Our target was a DUF2922 domain-containing protein from Selenomonas. The site was the face of a helix, where charged side chains surrounded a hydrophobic patch, together with the strands beside it.

Here is the target: MMKVYLIIIFWLANNRTMTISIPCPREDLTRREVEAAAYKMMKNKVLLSENGVPATGYKHAFLRTIDETLLP

And here is the antibody Fv we started from: VH: QVQLVQSGAEVKKPGASVKLSCKASGYDFTDFNIHWVRQAPGQSLEWLGWINPESGDTQYSQKFQDRVTITRDTSARTSYMELSSLRSGDTAVYFCARGNNHFSFSVLQYWGKGTLVTVSS VL: DIQMTQSPDSLAVSLGERATINCKSSQSIYDSLYEANILAWYQQKPGQPPKVLIYWDGMRASGVPDRFSASGSGTDFTLTISSLQAADVAVYYCHQYLQYPWTFGQGTKVEIK

In silico complex, binder last:
Amino acid sequence: MMKVYLIIIFWLANNRTMTISIPCPREDLTRREVEAAAYKMMKNKVLLSENGVPATGYKHAFLRTIDETLLP
Amino acid sequence: QVQLVQSGAEVKKPGASVKLSCKASGYDFTDFNIHWVRQAPGQSLEWLGWINPESGDTQYSQKFQDRVTITRDTSARTSYMELSSLRSGDTAVYFCARGNNHFSFSVLQYWGKGTLVTVSS
Amino acid sequence: DIQMTQSPDSLAVSLGERATINCKSSQSIYDSLYEANILAWYQQKPGQPPKVLIYWDGMRASGVPDRFSASGSGTDFTLTISSLQAADVAVYYCHQYLQYPWTFGQGTKVEIK
């Protein structure tokens, strides 16, 4: 079974990173659309690390495809 | 800690070229664009362009694109800015600066101390 | 090119009083995907490089005190220092980074009256 995720990597205020995984992304997403979404997430302060450190920057994004097959 | 260390002051004659350097430390050099910005004495800031250190891609201010070349050496973690056909109006402090993220709309959070270039006969 | 025009060119304000700096863009600097004006404010003290104060829709950079705030709509933008302190004596620049070439206002010098 194949699953596709949009992976967005953010910088944190402490110079570490955090990752957001979004399932079932739109097939025709552009870089600019992903950047704008990341900006809005940071502007609205909805992204905090496990330790409550806020995301302060966008690093990059990519698509991750996972194909899992149960063994017979 | 992010640092941008710029080369020393230069004195040049009209018609010459100058090549300035900006050495980065405290972060992965290829992760952020390096911008070059100048400031003539008593005047405002003037953006010259940027380079993506990973790809080598550049964007120049149209005013300067015939005379400015921005390059980098990834192994030296250094960006260079060369300005040719110098004239007295090019006398300024030249700053390098790093953006705060990979957004297309990134502010200049970390700045070098600047390099004074003086163009005089 | 998008021109950024600041007013006043210089401003003298008593300690503890409000300082207001205006900036006007020659055209819209609004981005519809970001839903924000692509504007920043920089502070520069003599002999130092600029320091970013506020960017995006009024987000203060790390370490910038909350006496600094920004507002604006359309092509008209304002930086406000609610209670001027001695450390705030500097030149302030507005900056658009929506469209190349990126441009700065001519600067506003803030002094203590």
């Amino acid at each position: 079974m194949m699953k596709v995720y949009l992976i967005i990597i953010f910088w944190l205020a402490n110079n570490r990173t955090m990752t957001i995984s979004i399932p079932c992304p739109r097939e025709d997403l552009t870089r600019r659309e992903v950047e704008a979404a990341a900006y809005k997430m940071m502007k609205n302060k909805v992204l905090l690390s496990e330790n409550g450190v806020p995301a302060t920057g966008y690093k990059h994004a990519f698509l991750r495809t996972i194909d899992e097959t149960l063994l017979p | 800690q992010v640092q941008l260390v710029q080369s020393g002051a230069e004195v040049k004659k009209p018609g010459a070229s100058v090549k300035l350097s900006c050495k980065a430390s405290g972060y992965d050099f290829t992760d952020f664009n390096i911008h070059w910005v100048r400031q003539a004495p008593g005047q405002s800031l003037e953006w010259l362009g940027w380079i993506n250190p990973e790809s080598g891609d550049t964007q120049y201010s149209q005013k300067f694109q015939d005379r400015v070349t921005i390059t980098r050496d990834t192994s030296a973690r250094t960006s260079y800015m060369e300005l040719s056909s110098l004239r007295s109006g090019d006398t300024a402090v030249y700053f390098c600066a790093r953006g705060n993220n990979h957004f297309s709309f990134s502010v200049l959070q970390y700045w070098g101390k600047g390099t004074l270039v003086t163009v005089s006969s | 090119d998008i021109q950024m025009t600041q007013s006043p060119d210089s401003l003298a304000v008593s300690l503890g009083e409000r300082a207001t700096i205006n900036c006007k863009s020659s055209q819209s600097i609004y981005d519809s995907l970001y839903e924000a004006n692509i504007l920043a404010w920089y502070q520069q003290k003599p002999g130092q490089p600029p320091k970013v104060l506020i960017y995006w829709d009024g987000m203060r950079a790390s370490g910038v005190p909350d006496r600094f705030s920004a507002s604006g709509s359309g092509t008209d933008f304002t930086l406000t220092i609610s209670s001027l302190q001695a450390a705030d004596v500097a030149v302030y620049y507005c900056h658009q980074y929506l469209q190349y070439p990126w441009t700065f206002g001519q600067g506003t010098k803030v002094e203590i009256k």

Every structure and every effect on binding here came from computation, with nothing measured. Numbering is sequential along each chain, with no antibody scheme. I'll call binder residues heavy or light, and unlabelled residues belong to the target.

At the start, heavy CDR-H3 lay between the helix and the strand carrying Y58, and heavy CDR-H1 rested against W11. Light CDR-L1 and CDR-L2 followed the helix from R32 to K43.

The first mutant was heavy F103W + light Y34F. Heavy F103 had nestled among E35, A38, Y39, M42 and Y58, while light Y34 touched E35, A36 and Y39 and hydrogen-bonded to E35. The thing to know about this pair is that it left the predicted interaction about the same, so the starting design stayed. The tryptophan kept E35 and Y58 but otherwise shifted to R31, V34 and A61. Light F34 kept the ring contacts without the hydrogen bond. Each edit may have been harmless, or their effects may have cancelled.

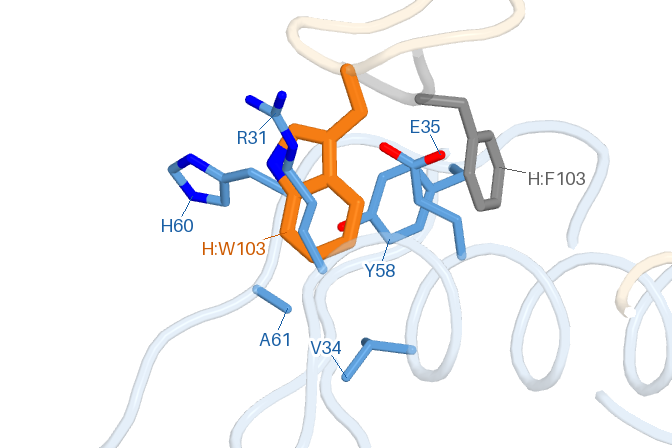
Heavy F103W, with the old binder laid onto the new pose, shows the old side chain in gray, the new in orange, and target R31, V34, E35, Y58, H60 and A61 in blue. Only one of the repeated predictions is pictured each time, with dashes for its possible hydrogen bonds; the text follows the consensus of the predictions, so the two can differ.

Heavy S104T changed a serine that hydrogen-bonded to E35 through both backbone and side chain. On the matter of this edit, predicted binding was essentially unaffected, and the serine stayed. Threonine made the same bonds, probably because it also offers a small side chain with a hydroxyl.

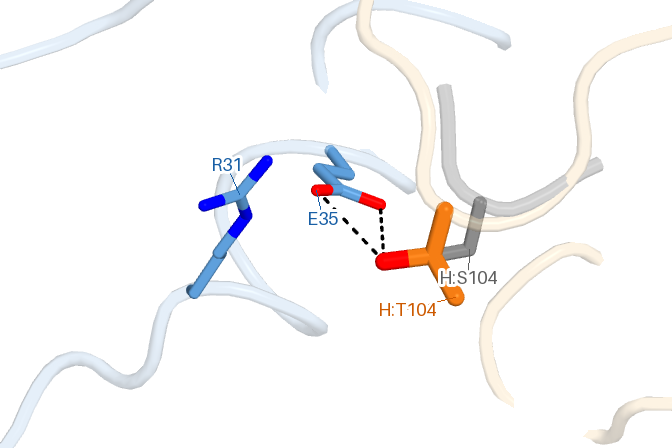
Heavy S104T is shown beside target R31 and E35.

Heavy N101T replaced an asparagine lying against G57 and Y58. In terms of binding the target, it was predicted to put the binder on par with the best design so far, and it wasn't kept. Threonine touched only Y58, and light D57 lost its salt bridge to K43. Apparently the lost contacts had contributed little.

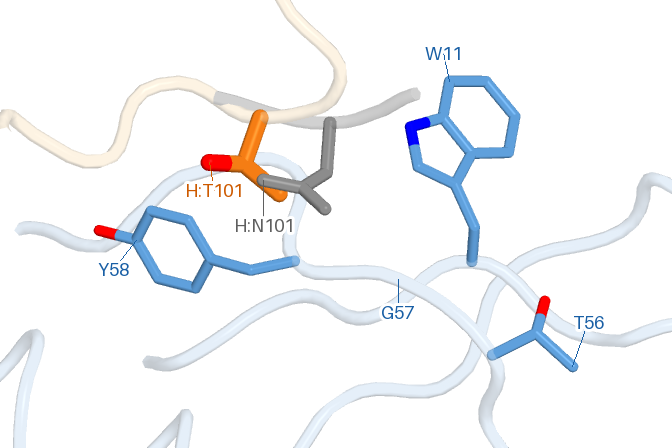
Heavy N101T appears with target W11, T56, G57 and Y58.

Let's talk about light E35Q, at a glutamate that formed a salt bridge with K40. It didn't appreciably change modelled binding, so the glutamate remained. Glutamine still lay against K40 and hydrogen-bonded to it, suggesting that a neutral polar partner served this lysine about as well as a charged one.

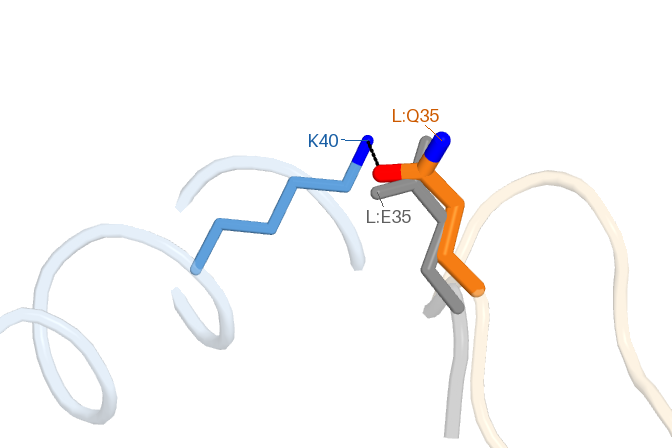
Light E35Q is drawn with target K40.

Next came heavy F32Y + heavy F103W. Heavy F32 had touched W11, and heavy F103 sat between the helix and Y58. The computed outcome for engagement of the target was no real change, and neither edit was adopted. This time tryptophan kept the phenylalanine's neighbours. The tyrosine only grazed W11, and heavy H102 lost its backbone bond to Y58 and its packing against K59. Together, the larger rings seemed to offer no net advantage.

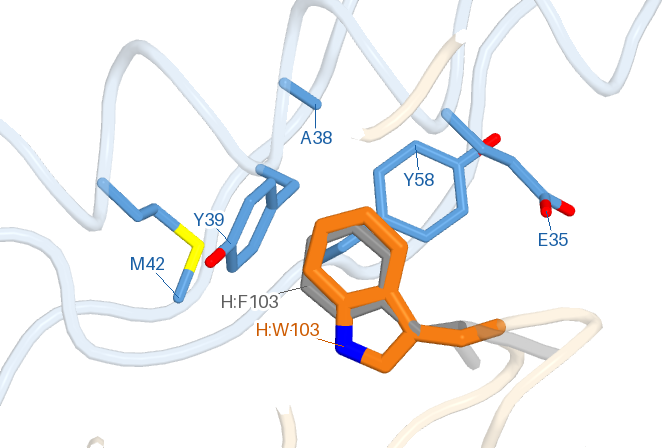
Heavy F103W is shown among target E35, A38, Y39, M42 and Y58.

Light A36D changed an alanine that touched only Y39. The thing to know about this edit is that it strengthened the predicted interaction, and the mutant became the best design so far. Aspartate stayed against Y39, added a hydrogen bond to it, and took over the K43 salt bridge from light D57. The likely advantage was a short carboxylate placed to satisfy the tyrosine and the lysine at once.

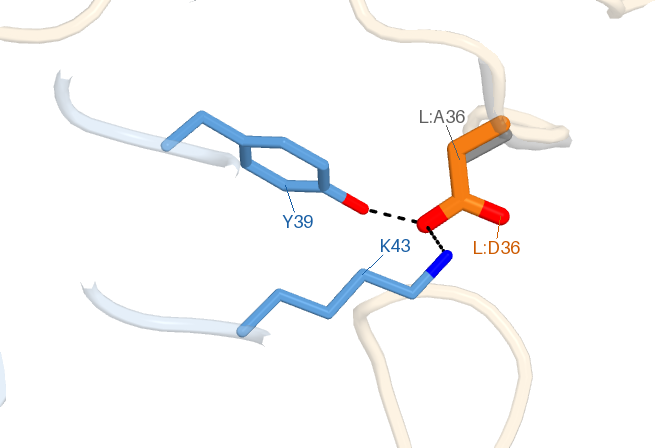
Light A36D appears beside target Y39 and K43.

On that background came heavy N101M + light L33N. Heavy N101 had touched G57, while light L33 leaned on R32 and hydrogen-bonded through its backbone to K40. With this pair, predicted binding suffered, and both edits were dropped. The mutant couldn't be placed reliably on the target, so I have no contacts to explain the loss.

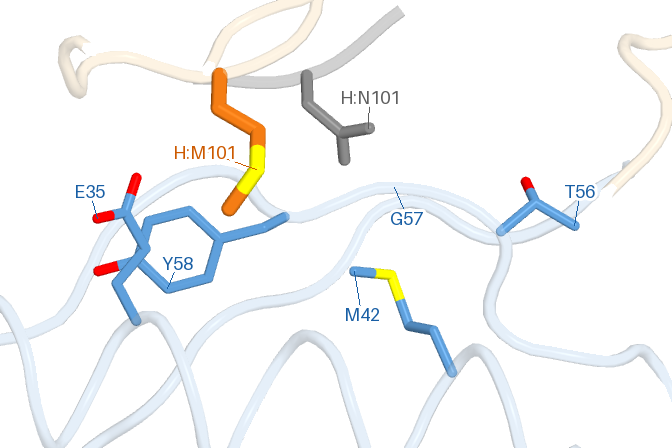
Heavy N101M is drawn with target E35, M42, T56, G57 and Y58.

Light Y34M + light W56I replaced two aromatic residues. The tyrosine had bonded to E35 and lain against E35, A36 and Y39, and the tryptophan had covered Y39, M42 and K43. In terms of expected binding, the pair made the binder inferior to the best design so far, and it was set aside. Methionine lost E35, isoleucine reached only Y39, and heavy-chain contacts with W11 and G57 slipped. The aliphatic replacements probably covered the helix less well, though I can't divide the blame between them.

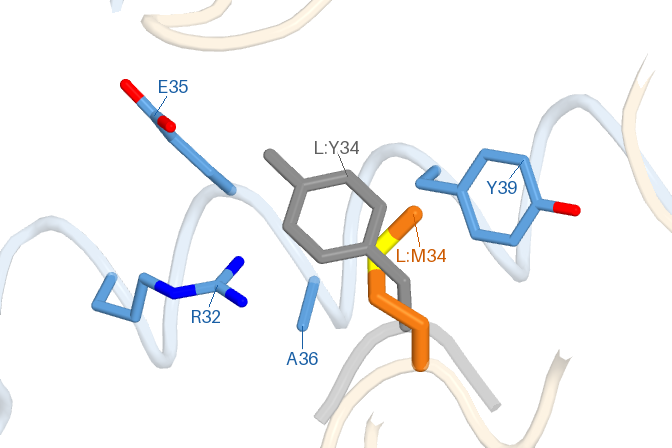
Light Y34M is shown with target R32, E35, A36 and Y39.

Let's turn to light D31Y, where the aspartate had made a salt bridge with R32. It hurt predicted binding, so the aspartate stayed. Tyrosine did hydrogen-bond to R32, but that apparently couldn't replace the attraction of opposite charges. Compare K40, which had tolerated a neutral partner.

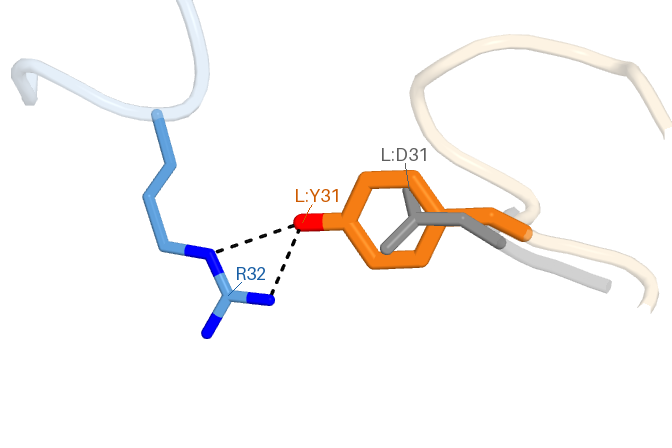
Light D31Y appears next to target R32.

Over on the other chain, heavy D31L replaced an aspartate resting on W11. The outcome for modelled engagement was a loss, and the edit was discarded. Leucine still touched W11, but heavy N101 lost G57, and heavy H102 lost its backbone bond to Y58 and its packing against K59. Disturbing CDR-H3 may have contributed, although similar losses had been tolerated earlier, so that explanation is incomplete.

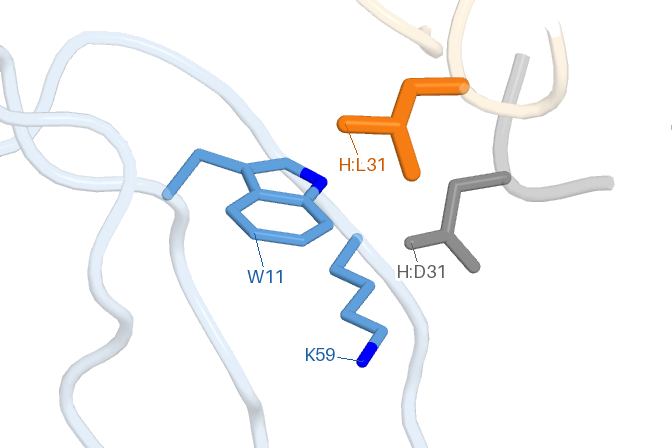
Heavy D31L is drawn with target W11 and K59.

Then light L33N was tried alone, at the leucine that touched R32 and bonded through its backbone to K40. The thing to know here is that it weakened the computed interaction, and leucine was retained. The backbone bond survived, but the R32 contact went, even as heavy F105 picked up that arginine. Leucine probably suited the arginine's hydrocarbon stem better than a polar amide did. This edit could also account for some of the earlier loss alongside heavy N101M.

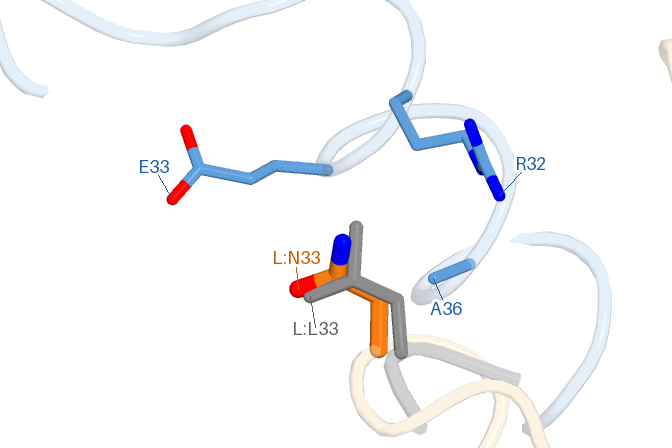
Light L33N is shown near target R32, E33 and A36.

Heavy F103W + light D36W changed the phenylalanine between the helix and Y58, and the aspartate that bonded to Y39 and K43. On the matter of these edits, predicted binding suffered, and neither went forward. Heavy W103 kept the same neighbours, though heavy H102 no longer nestled against Y58 and K59. Light W36 touched Y39 and K43 without the hydrogen bond or salt bridge. I suspect those missing bonds, since earlier mutants containing heavy F103W had held level, but the pair doesn't prove it.

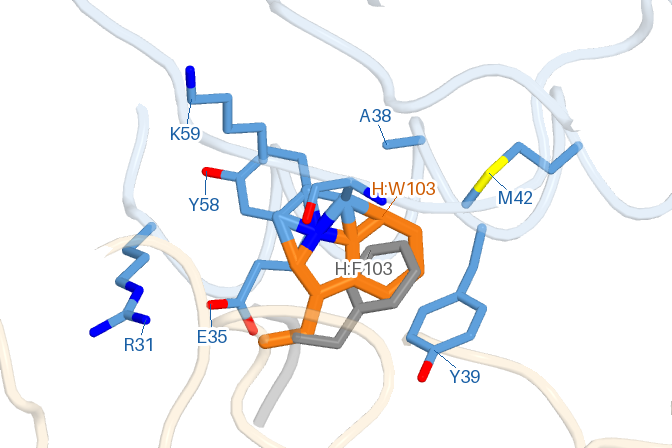
Heavy F103W appears among target R31, E35, A38, Y39, M42, Y58 and K59.

Heavy H102G removed a side chain that lay against Y58 and K59 and hydrogen-bonded to the K59 backbone. The histidine's own backbone had bonded to R31 and to the backbone of Y58. In terms of predicted binding, the edit made the binder superior to the best design so far, and it was carried forward. Glycine kept only the backbone bond to Y58, and heavy N101 eased away from G57. The contacts don't explain the gain. Perhaps glycine's conformational freedom let the loop meet the strand with less strain.

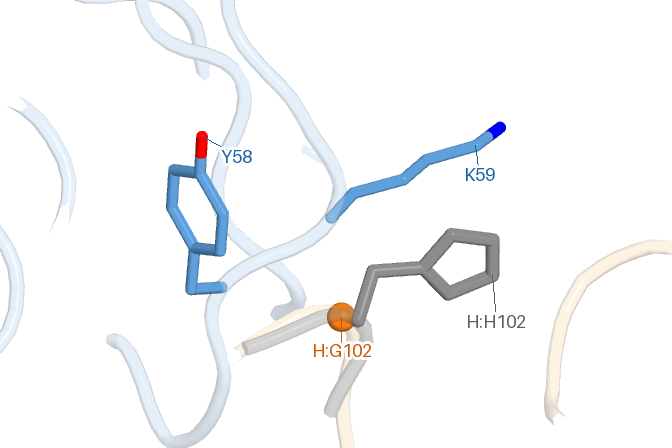
Heavy H102G is drawn beside target Y58 and K59.

Let's talk about heavy D57E, at a CDR-H2 position with no consistent target contact. It made little difference to computed binding and wasn't kept. Glutamate found no lasting partner either, although light D57 came to touch K43. Lengthening a side chain outside the interface presumably changed little that mattered.

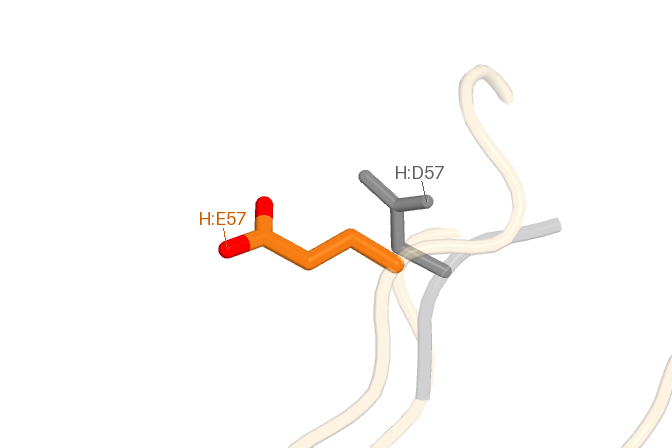
Heavy D57E is shown with no target residue close enough to draw.

Heavy N101D + heavy F103L changed both neighbours of the new glycine. The asparagine by now only brushed G57 and Y58, while the phenylalanine touched E35, A38, Y39, M42 and Y58. The predicted outcome for engagement was an improvement, making this the best design so far. Aspartate settled against G57 and Y58 and hydrogen-bonded to the Y58 backbone, and leucine kept E35, Y39 and Y58. A smaller hydrophobic residue may have let the loop sit closer to the strand, but neither edit was tested alone, so the credit goes to the pair.

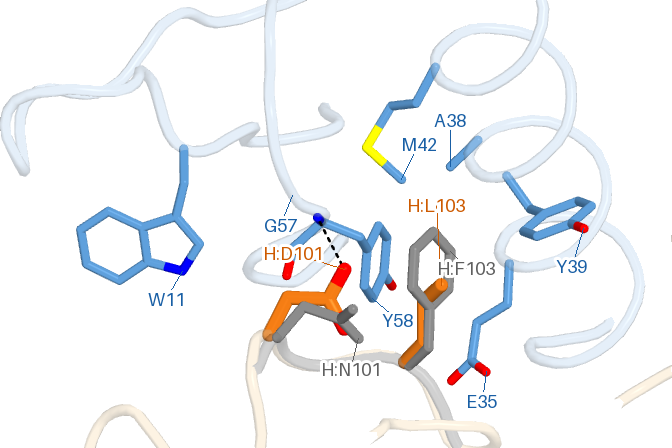
Heavy N101D + heavy F103L appears with target W11, E35, A38, Y39, M42, G57 and Y58.

Heavy L103F + heavy S104K changed that leucine, lying against E35, Y39 and Y58, and the serine bonded to E35. The thing to know about this combination is that it weakened the modelled interaction, and it was rejected. Phenylalanine regained A38, but heavy D101 lost its hold on G57 and Y58. Lysine kept only the backbone bond to E35, forming no salt bridge despite its charge. The missing hydroxyl, the added bulk, or both could have been responsible.

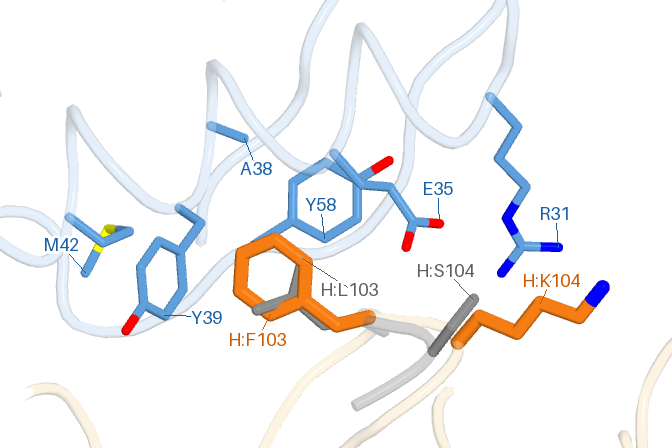
Heavy L103F + heavy S104K is shown with target R31, E35, A38, Y39, M42 and Y58.

Heavy F32Y, now on its own, added a hydroxyl to the ring that touched W11. As for predicted binding, it was about the same, and phenylalanine stayed. Tyrosine kept the contact and added a hydrogen bond to W11, which may only have repaid the cost of taking those polar groups out of water.

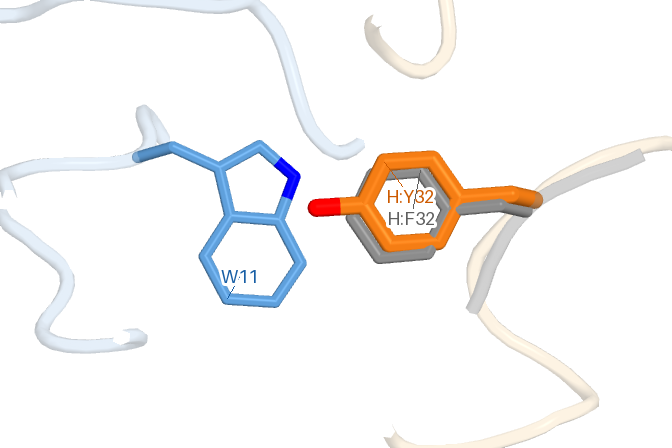
Heavy F32Y is drawn next to target W11.

So the best design overall carried light A36D + heavy N101D + heavy H102G + heavy F103L. It was predicted to bind far better than the starting design, and its interface was modelled with confidence.

Here is its sequence: VH: QVQLVQSGAEVKKPGASVKLSCKASGYDFTDFNIHWVRQAPGQSLEWLGWINPESGDTQYSQKFQDRVTITRDTSARTSYMELSSLRSGDTAVYFCARGNDGLSFSVLQYWGKGTLVTVSS VL: DIQMTQSPDSLAVSLGERATINCKSSQSIYDSLYEDNILAWYQQKPGQPPKVLIYWDGMRASGVPDRFSASGSGTDFTLTISSLQAADVAVYYCHQYLQYPWTFGQGTKVEIK

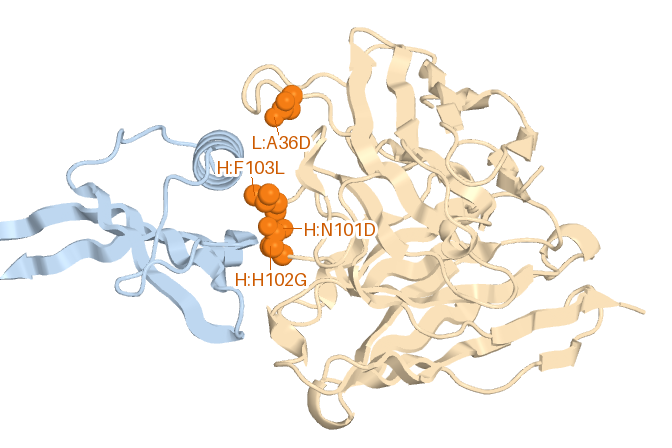
The whole final complex shows the target in pale blue and the binder in pale orange, with side chains that differ from the start as orange spheres.

What, then, did this target want from a binder? Along the helix, the predictions favored acids facing its basic residues: light D31 at R32, and light D36 at K43, where it also bonded to Y39. Opposite K40, either glutamate or glutamine served at light 35. Around those charges they favored hydrophobic cover, with light L33 against R32 and the aromatic light Y34 and light W56 around Y39.

In CDR-H3 they favored compact residues: glycine at heavy 102, bonding backbone to backbone with Y58, flanked by heavy D101 and heavy L103 together, with serine or threonine at heavy 104 offering a hydroxyl to E35. Beside W11, they supported phenylalanine or tyrosine at heavy 32 and aspartate at heavy 31, which in the final design also formed a salt bridge with K59.

The predictions argued against trading the interface aspartates for large neutral residues, putting an amide at light 33, stripping both light-chain aromatics from around Y39, or enlarging heavy 103 and heavy 104 together. And they cautioned against judging an edit by its contacts alone, since an added hydrogen bond made no clear difference, while removing a well-connected histidine improved predicted binding.